Designing a minibinder against proline dehydrogenase

The binder covers an exposed strand on a gammaproteobacterial proline dehydrogenase, along with parts of the neighbouring strands and loops. This surface offers backbone groups for hydrogen bonding, flanked by charged, polar and hydrophobic side chains. All structures and changes in binding described here are computed predictions rather than measurements.

Target sequence: MKAALTQPLNALREWAANRPELQALCTLYGELAQAGTQRLLLGPTGERNTWTLLPRERVLCIADDEQDALTQLAAVLAVGSQVLWPDDALHRQLVKALPSAVSERIQLAKAENITAQPFDAVIFHGDSDQLRALCEAVAARDGAIVSVQGFARGESNILLERLYIERSLSVNTAAAGGNASLMTIG

Starting binder, 69 residues: GLKLKKANLIIDTSKYSREEIRRIGKQLADEIAAELADEPRYLVVVNVYDLDGNKIHRVEILNDPSLAQ

Folding the sequences together gives this model.
Amino acid sequence: MKAALTQPLNALREWAANRPELQALCTLYGELAQAGTQRLLLGPTGERNTWTLLPRERVLCIADDEQDALTQLAAVLAVGSQVLWPDDALHRQLVKALPSAVSERIQLAKAENITAQPFDAVIFHGDSDQLRALCEAVAARDGAIVSVQGFARGESNILLERLYIERSLSVNTAAAGGNASLMTIG
Amino acid sequence: GLKLKKANLIIDTSKYSREEIRRIGKQLADEIAAELADEPRYLVVVNVYDLDGNKIHRVEILNDPSLAQ
Repeated sequence: MKAALTQPLNALREWAANRPELQALCTLYGELAQAGTQRLLLGPTGERNTWTLLPRERVLCIADDEQDALTQLAAVLAVGSQVLWPDDALHRQLVKALPSAVSERIQLAKAENITAQPFDAVIFHGDSDQLRALCEAVAARDGAIVSVQGFARGESNILLERLYIERSLSVNTAAAGGNASLMTIG
Repeated sequence: GLKLKKANLIIDTSKYSREEIRRIGKQLADEIAAELADEPRYLVVVNVYDLDGNKIHRVEILNDPSLAQ
């Protein structure tokens, strides 16, 4: 299996040449990433069945220092998701410094509107009071509830499995001759 | 065209294994697909969530004879 699923992660790792901890995290998360894994499953005659491990579409990443923001970025790029960052001085400076292969995966949004943006996972680094406030804001949203992974500053044990969803696809390609009897498969 | 039908399934992941969740989701998708048996083409989508609202599984059944090779 080639590492093509995480080409932005490779760009981040190369950018981090003088940052050995980040470079090691990019390598570790890249090895742990399983997004894009696909299997053909046995099924009834006339069905093709696949199981796929898909990255979540967009991950809200909240941190107040560079190390944690980059740790979150490495994890999200490893699984192949898009990144949503607050539009503040820290994150703007990072976007300017990062290679385009990485920064094109990042969307900035104003803090007052960020919990209204589309995202389907959250990674947070910071103190417990801030985490609690974030969880309350996320829970108050309309629509699907989104879980939050919270960490103390400097922690890097992000659960990549929380950044995927499983997709089961059954495709019925048997010819339809008009009546419902031709639509019965298996 | 393509008839689309979606459903949501909320499941207590502390009571069911990942394999059981897959089977339950597929069973619901199959039941919905049976309701669409007269449609020439259809897509059924069942989104599966845990009790905390995390989307953990998407089950799709695509019936499209034009994809026969």

The binder's third strand pairs with the target strand: I56, R58, E60 and L62 make backbone hydrogen bonds along target E166, S168, S170 and N172. From the binder's first helix, R18 and R22 form salt bridges with target E166. Each variant is made from, and compared with, the best design so far, called the reference. All changes are in the binder.

The first variant combines G53→I, E60→D and P65→Y. In the loops, G53 grazes target I145 and P65 rests on target A175, while the E60 side chain forms a salt bridge with target R167 and lies against target L169. Predicted binding is reduced, and the starting design stays the reference. The variant cannot be placed reliably on the target. The shorter aspartate may reach the arginine less well, but either loop change could also be responsible.

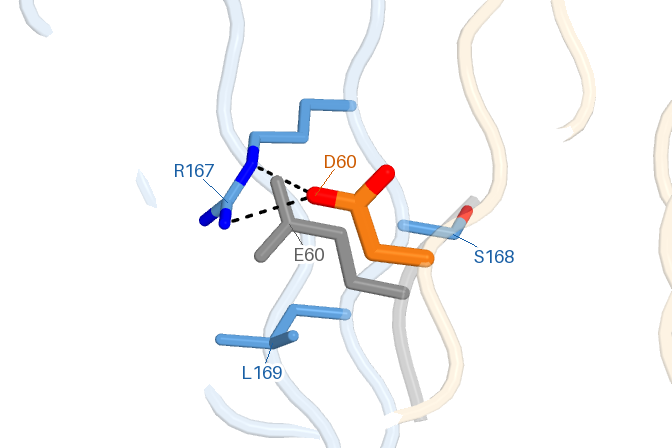
E60→D near target R167, S168 and L169, with the old side chain gray, the new one orange and target residues blue. The close-ups each come from a single predicted structure, whose polar contacts are dashed; a bond that most other predictions lack is treated as absent in the text.

A37→S and E39→H alter two loop residues that have no lasting contact with the target. Predicted affinity stays about the same, and neither change is kept. Although the binder shifts, the new residues find no steady partner either, which probably explains their small effect.

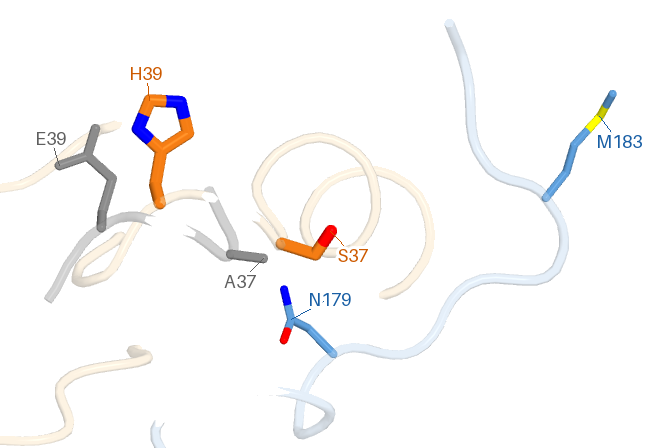
A37→S and E39→H, shown with target N179 and M183.

The next variant pairs D52→Q with A68→V, both in loops. D52 only brushes target I145, and A68 sits against target T173. Predicted binding is essentially unchanged, so the reference stands. Q52 remains marginal, while V68 reaches target A175 as well as T173. Binder D64 loses its backbone hydrogen bond to target N172, which may offset the extra packing.

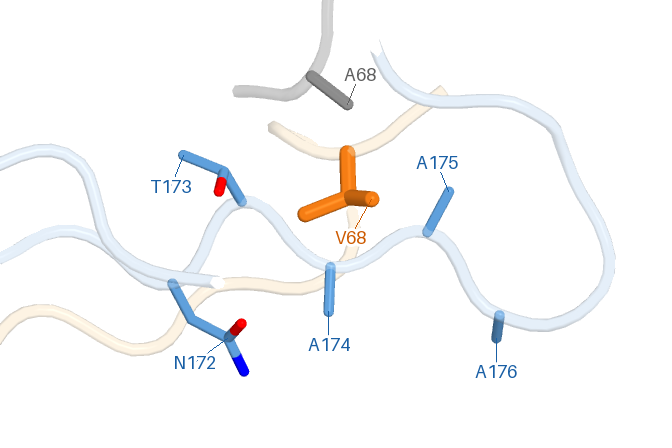
A68→V beside target residues N172 to A176.

N63→T changes the end of the third strand, where the asparagine lies against target N172. Predicted affinity falls, and the change is dropped. Threonine is shorter and lacks the amide, but with no dependable model of this complex, the cause remains open.

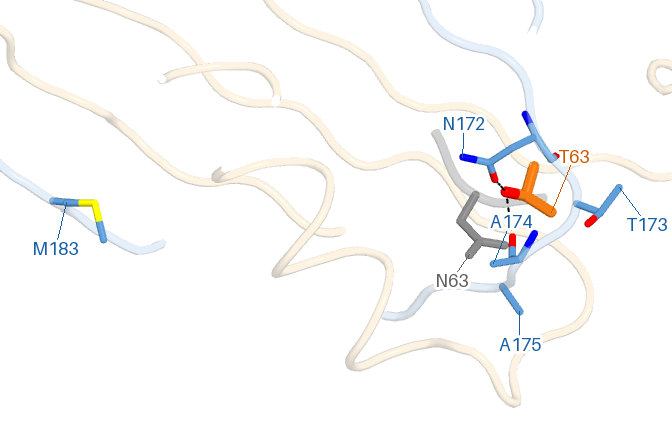
N63→T with target N172 to A175 and M183.

E60→Y puts an aromatic ring in place of the glutamate that pairs with target R167 and touches target L169. The result is a large fall in predicted affinity, and E60 stays. No convincing bound arrangement emerges. Tyrosine is bulky and uncharged, so the likely costs are the lost salt bridge and a poor fit in the middle of the paired strands.

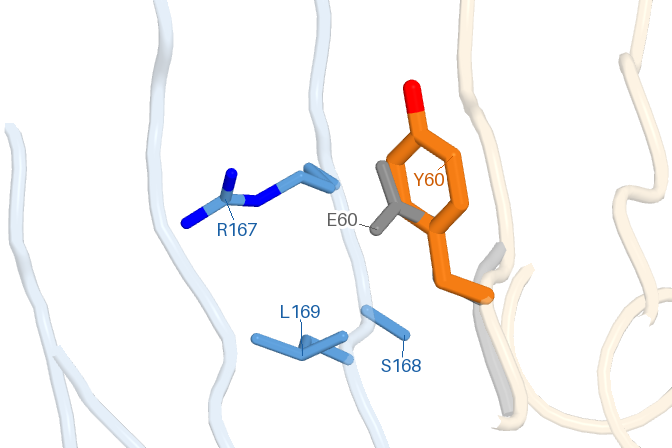
E60→Y opposite target R167, S168 and L169.

R22→K, Y42→W and E60→R come together. R22 and E60 form salt bridges with target E166 and R167 respectively, while Y42, on the second strand, has no steady target contact. Predicted binding is greatly reduced, and all three are discarded. The binder's placement is uncertain, but an arginine at position 60 would be expected to repel target R167. This fits the other losses seen when E60 is replaced, though the accompanying changes may contribute.

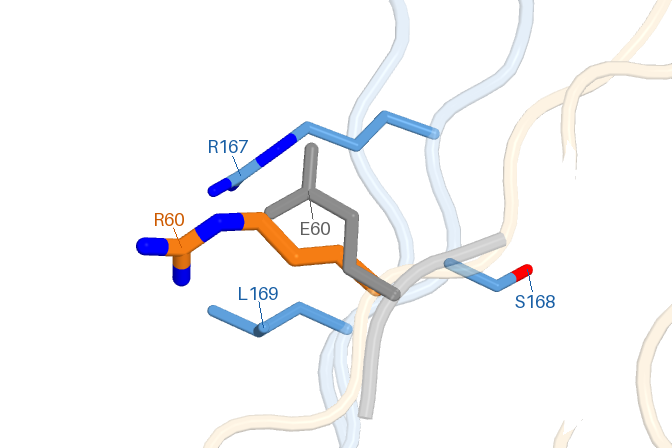
E60→R, with the variant laid onto the reference's pose, near target R167, S168 and L169.

N54→I lies in the loop leading into the third strand, where the asparagine hydrogen bonds to target S147. Predicted affinity rises sharply, and this variant becomes the reference. The binder shifts, and I54 settles against target I145 and S147. Covering the target's hydrophobic isoleucine with a similar side chain is probably worth more than a polar bond for which water can compete.

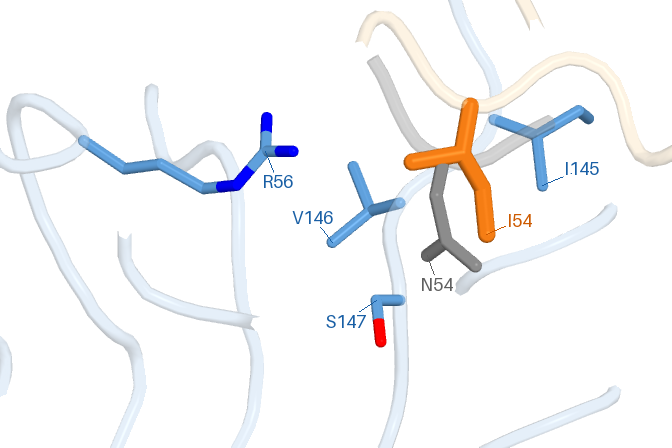
N54→I among target R56, I145, V146 and S147.

In this reference, N63 touches target N172 and A174 and hydrogen bonds to the backbone of the latter. With N63→R, predicted binding is reduced, so the asparagine is retained. In a shifted pose, the arginine contacts target N172, A175 and A176 and bonds to the backbone of target A174 and A175. These broader contacts do not explain the loss; restraining a long, charged side chain may cost more than they return.

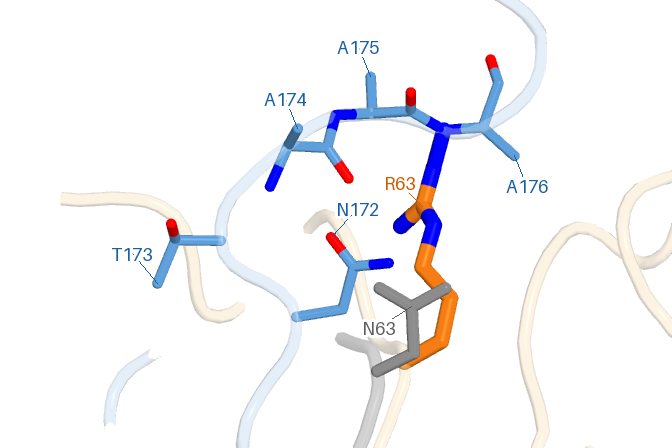
N63→R alongside target N172 to A176.

N63→H replaces the same amide, beside target N172 and A174, with a polar ring. Predicted affinity holds roughly level, and the reference is unaltered. The histidine hydrogen bonds to the backbone of both target residues and still rests on A174. Being compact and mostly neutral, it seems able to do much the same job as asparagine.

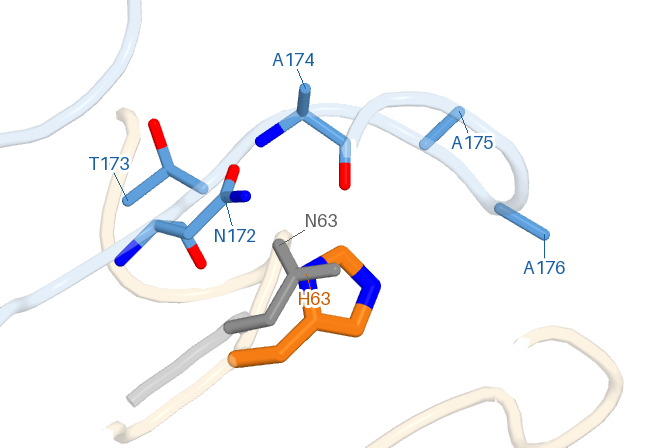
N63→H and the target stretch from N172 to A176.

N63→K introduces a flexible, positively charged side chain at that same contact with target N172 and A174. Predicted affinity falls, and the lysine is not kept. The binder moves, and K63 touches only target N172, without the bond to A174. Since arginine keeps that bond and also loses ground, length or positive charge is a plausible shared cause.

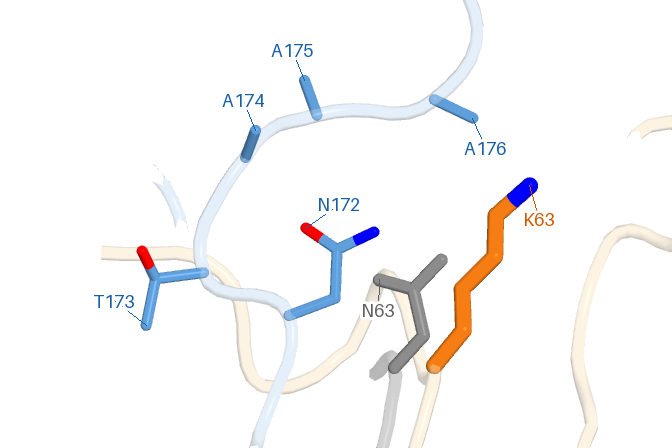
N63→K next to target N172 to A176.

H57→M and R58→E change neighbours on the third strand. H57 lies against target E166 and R167 and hydrogen bonds to target S168, while R58 pairs through its backbone and holds a positive charge near target R167. Predicted binding is improved, and both changes join I54 in the new reference. M57 contacts target E166, and E58 keeps the backbone bonds while adding packing against target I165. As the binder shifts, its P65 meets target A174 and A175, and target E47 loses both a salt bridge with binder K26 and the nearby like charge of binder D30. Relief of repulsion could help, as could the methionine, but their effects are not separated.

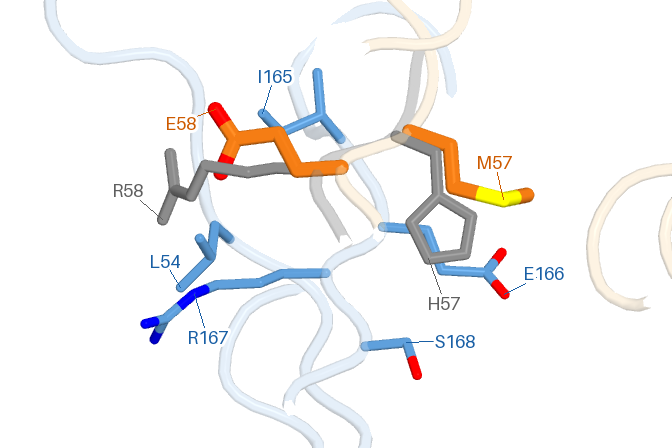
H57→M and R58→E with target L54 and I165 to S168.

I54→N and I56→Y are tried together. I54 covers target I145, V146 and S147, and I56 makes a backbone hydrogen bond with target E166. Predicted affinity falls steeply, and both isoleucines stay. N54 bonds to the backbone of target I145 in place of the packing, and Y56 only skims target I165 and E166, without its strand bond. New contacts by binder R22 and K55 do not compensate. The earlier result at position 54 suggests that the reversal is costly, and the tyrosine may add to this by loosening the strand pairing.

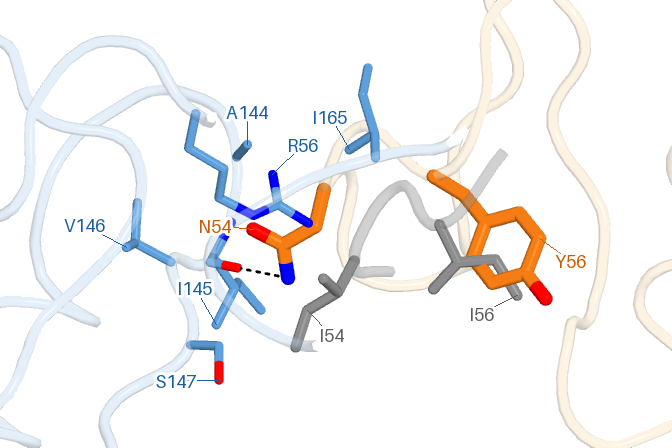
I54→N and I56→Y near target R56, A144 to S147 and I165.

I56→L and M57→I exchange hydrophobic side chains at two residues that meet target E166, through a backbone bond and through packing respectively. Predicted binding is reduced, and the pair is set aside. Both contacts survive, but the pose moves: binder P65 leaves target A174 and A175, and binder K26 and D30 return to target E47. Side-chain shape here may influence how the binder sits, although the local contacts show no clear cause.

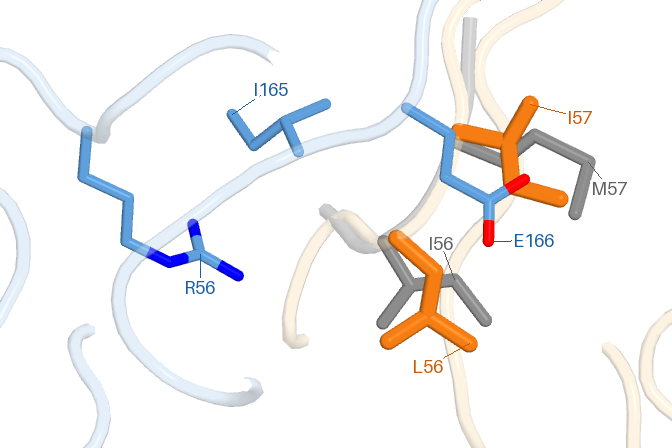
I56→L and M57→I beside target R56, I165 and E166.

L67→V shortens a residue in the binder's tail that lightly touches target V171 and T173. There is little change in predicted affinity, and the leucine remains. V67 has no steady contact, and binder D64 and P65 lose their hold on the target, while binder K26 and D30 approach target E47. The leucine's light contact appears to contribute little.

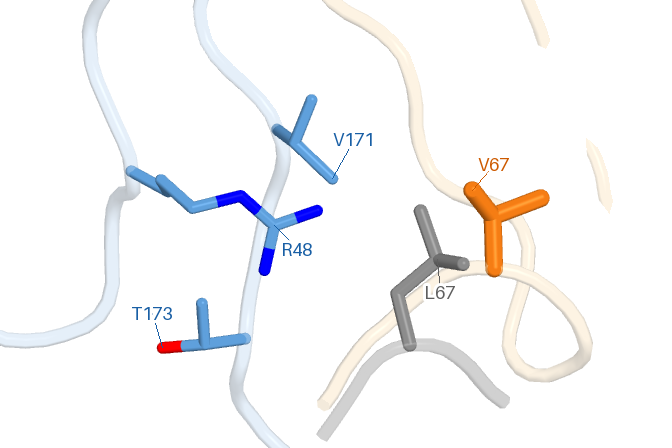
L67→V with target R48, V171 and T173.

D52→V and N63→I make two polar positions hydrophobic, the first at the fringe of target I145 and the second against target N172. Predicted binding is about unchanged, and neither is carried forward. Each new residue keeps its predecessor's contact. The binder shifts, with gains and losses elsewhere that may cancel, including a salt bridge gained at its K26 and one lost at its R22. Isoleucine branches as threonine does, so branching alone is unlikely to explain the earlier N63→T result.

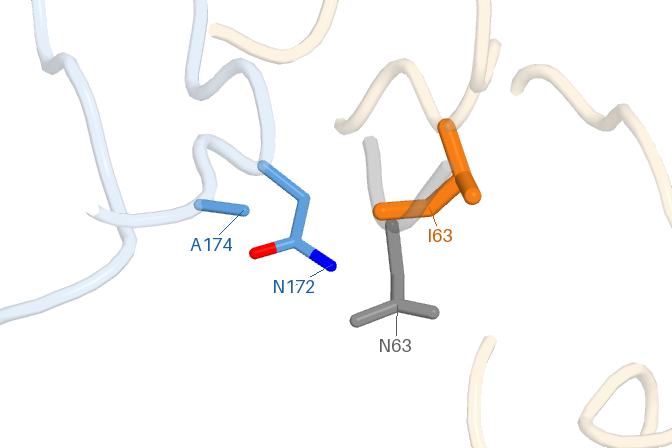
N63→I near target N172 and A174.

Q27→A, K55→H and E58→R span the first helix, a loop and the third strand. Q27 has no steady target contact, K55 has a backbone hydrogen bond to target R56, and E58 touches target I165 while pairing with the target strand. Predicted affinity rises, and all three are kept. H55 retains the bond and adds packing against target I165, while R58 keeps the strand pairing but again sits near the like charge of target R167. Binder R22 trades its salt bridge for packing against target L41 and S168, binder K26 pairs with target E47, and binder D64 and P65 give up contacts. The histidine's packing may help, but no change is isolated. The gain with R58 restored cautions against crediting the earlier improvement to charge relief alone.

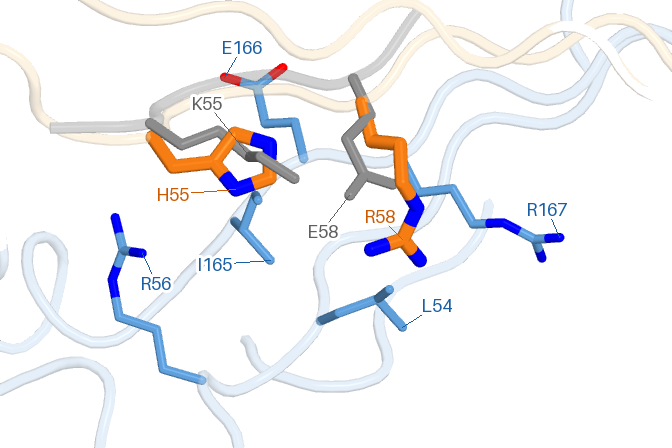
K55→H and E58→R among target L54, R56, I165, E166 and R167.

This variant is the best design overall, with predicted binding greatly improved over the start. Its net changes are Q27→A, N54→I, K55→H and H57→M, and its interface is modelled with confidence.

Final sequence: GLKLKKANLIIDTSKYSREEIRRIGKALADEIAAELADEPRYLVVVNVYDLDGIHIMRVEILNDPSLAQ

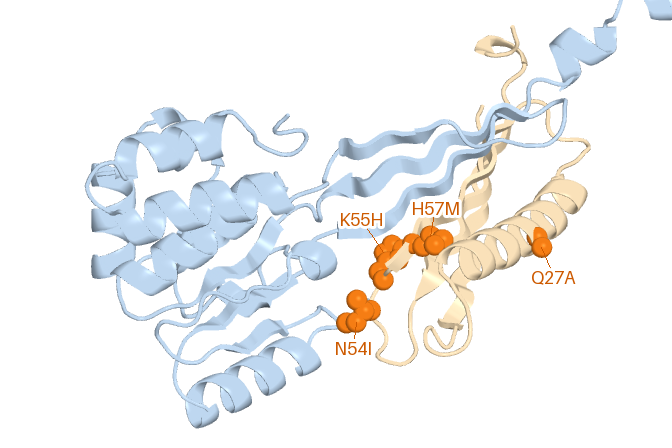
The whole final complex, with the target pale blue, the binder pale orange and the side chains that differ from the start as orange spheres.

Against this target, the predictions favor a binder strand whose positions 56, 58, 60 and 62 pair with the backbone from target E166 to N172. The clearest side-chain preferences are a hydrophobic isoleucine at binder position 54, covering target I145, and a glutamate at 60, facing target R167. Isoleucine at 56, methionine at 57 and histidine at 55 are also favored, though only on evidence from combined changes, and position 58 accepts either charge in the combinations tried. Position 63 suits asparagine or histidine and appears to tolerate isoleucine, while the changes tried at binder positions 37, 39, 52, 67 and 68 make little difference. The predictions argue against replacing binder E60, returning to asparagine at 54, placing arginine, lysine or threonine at 63, and disturbing the backbone pairing at 56.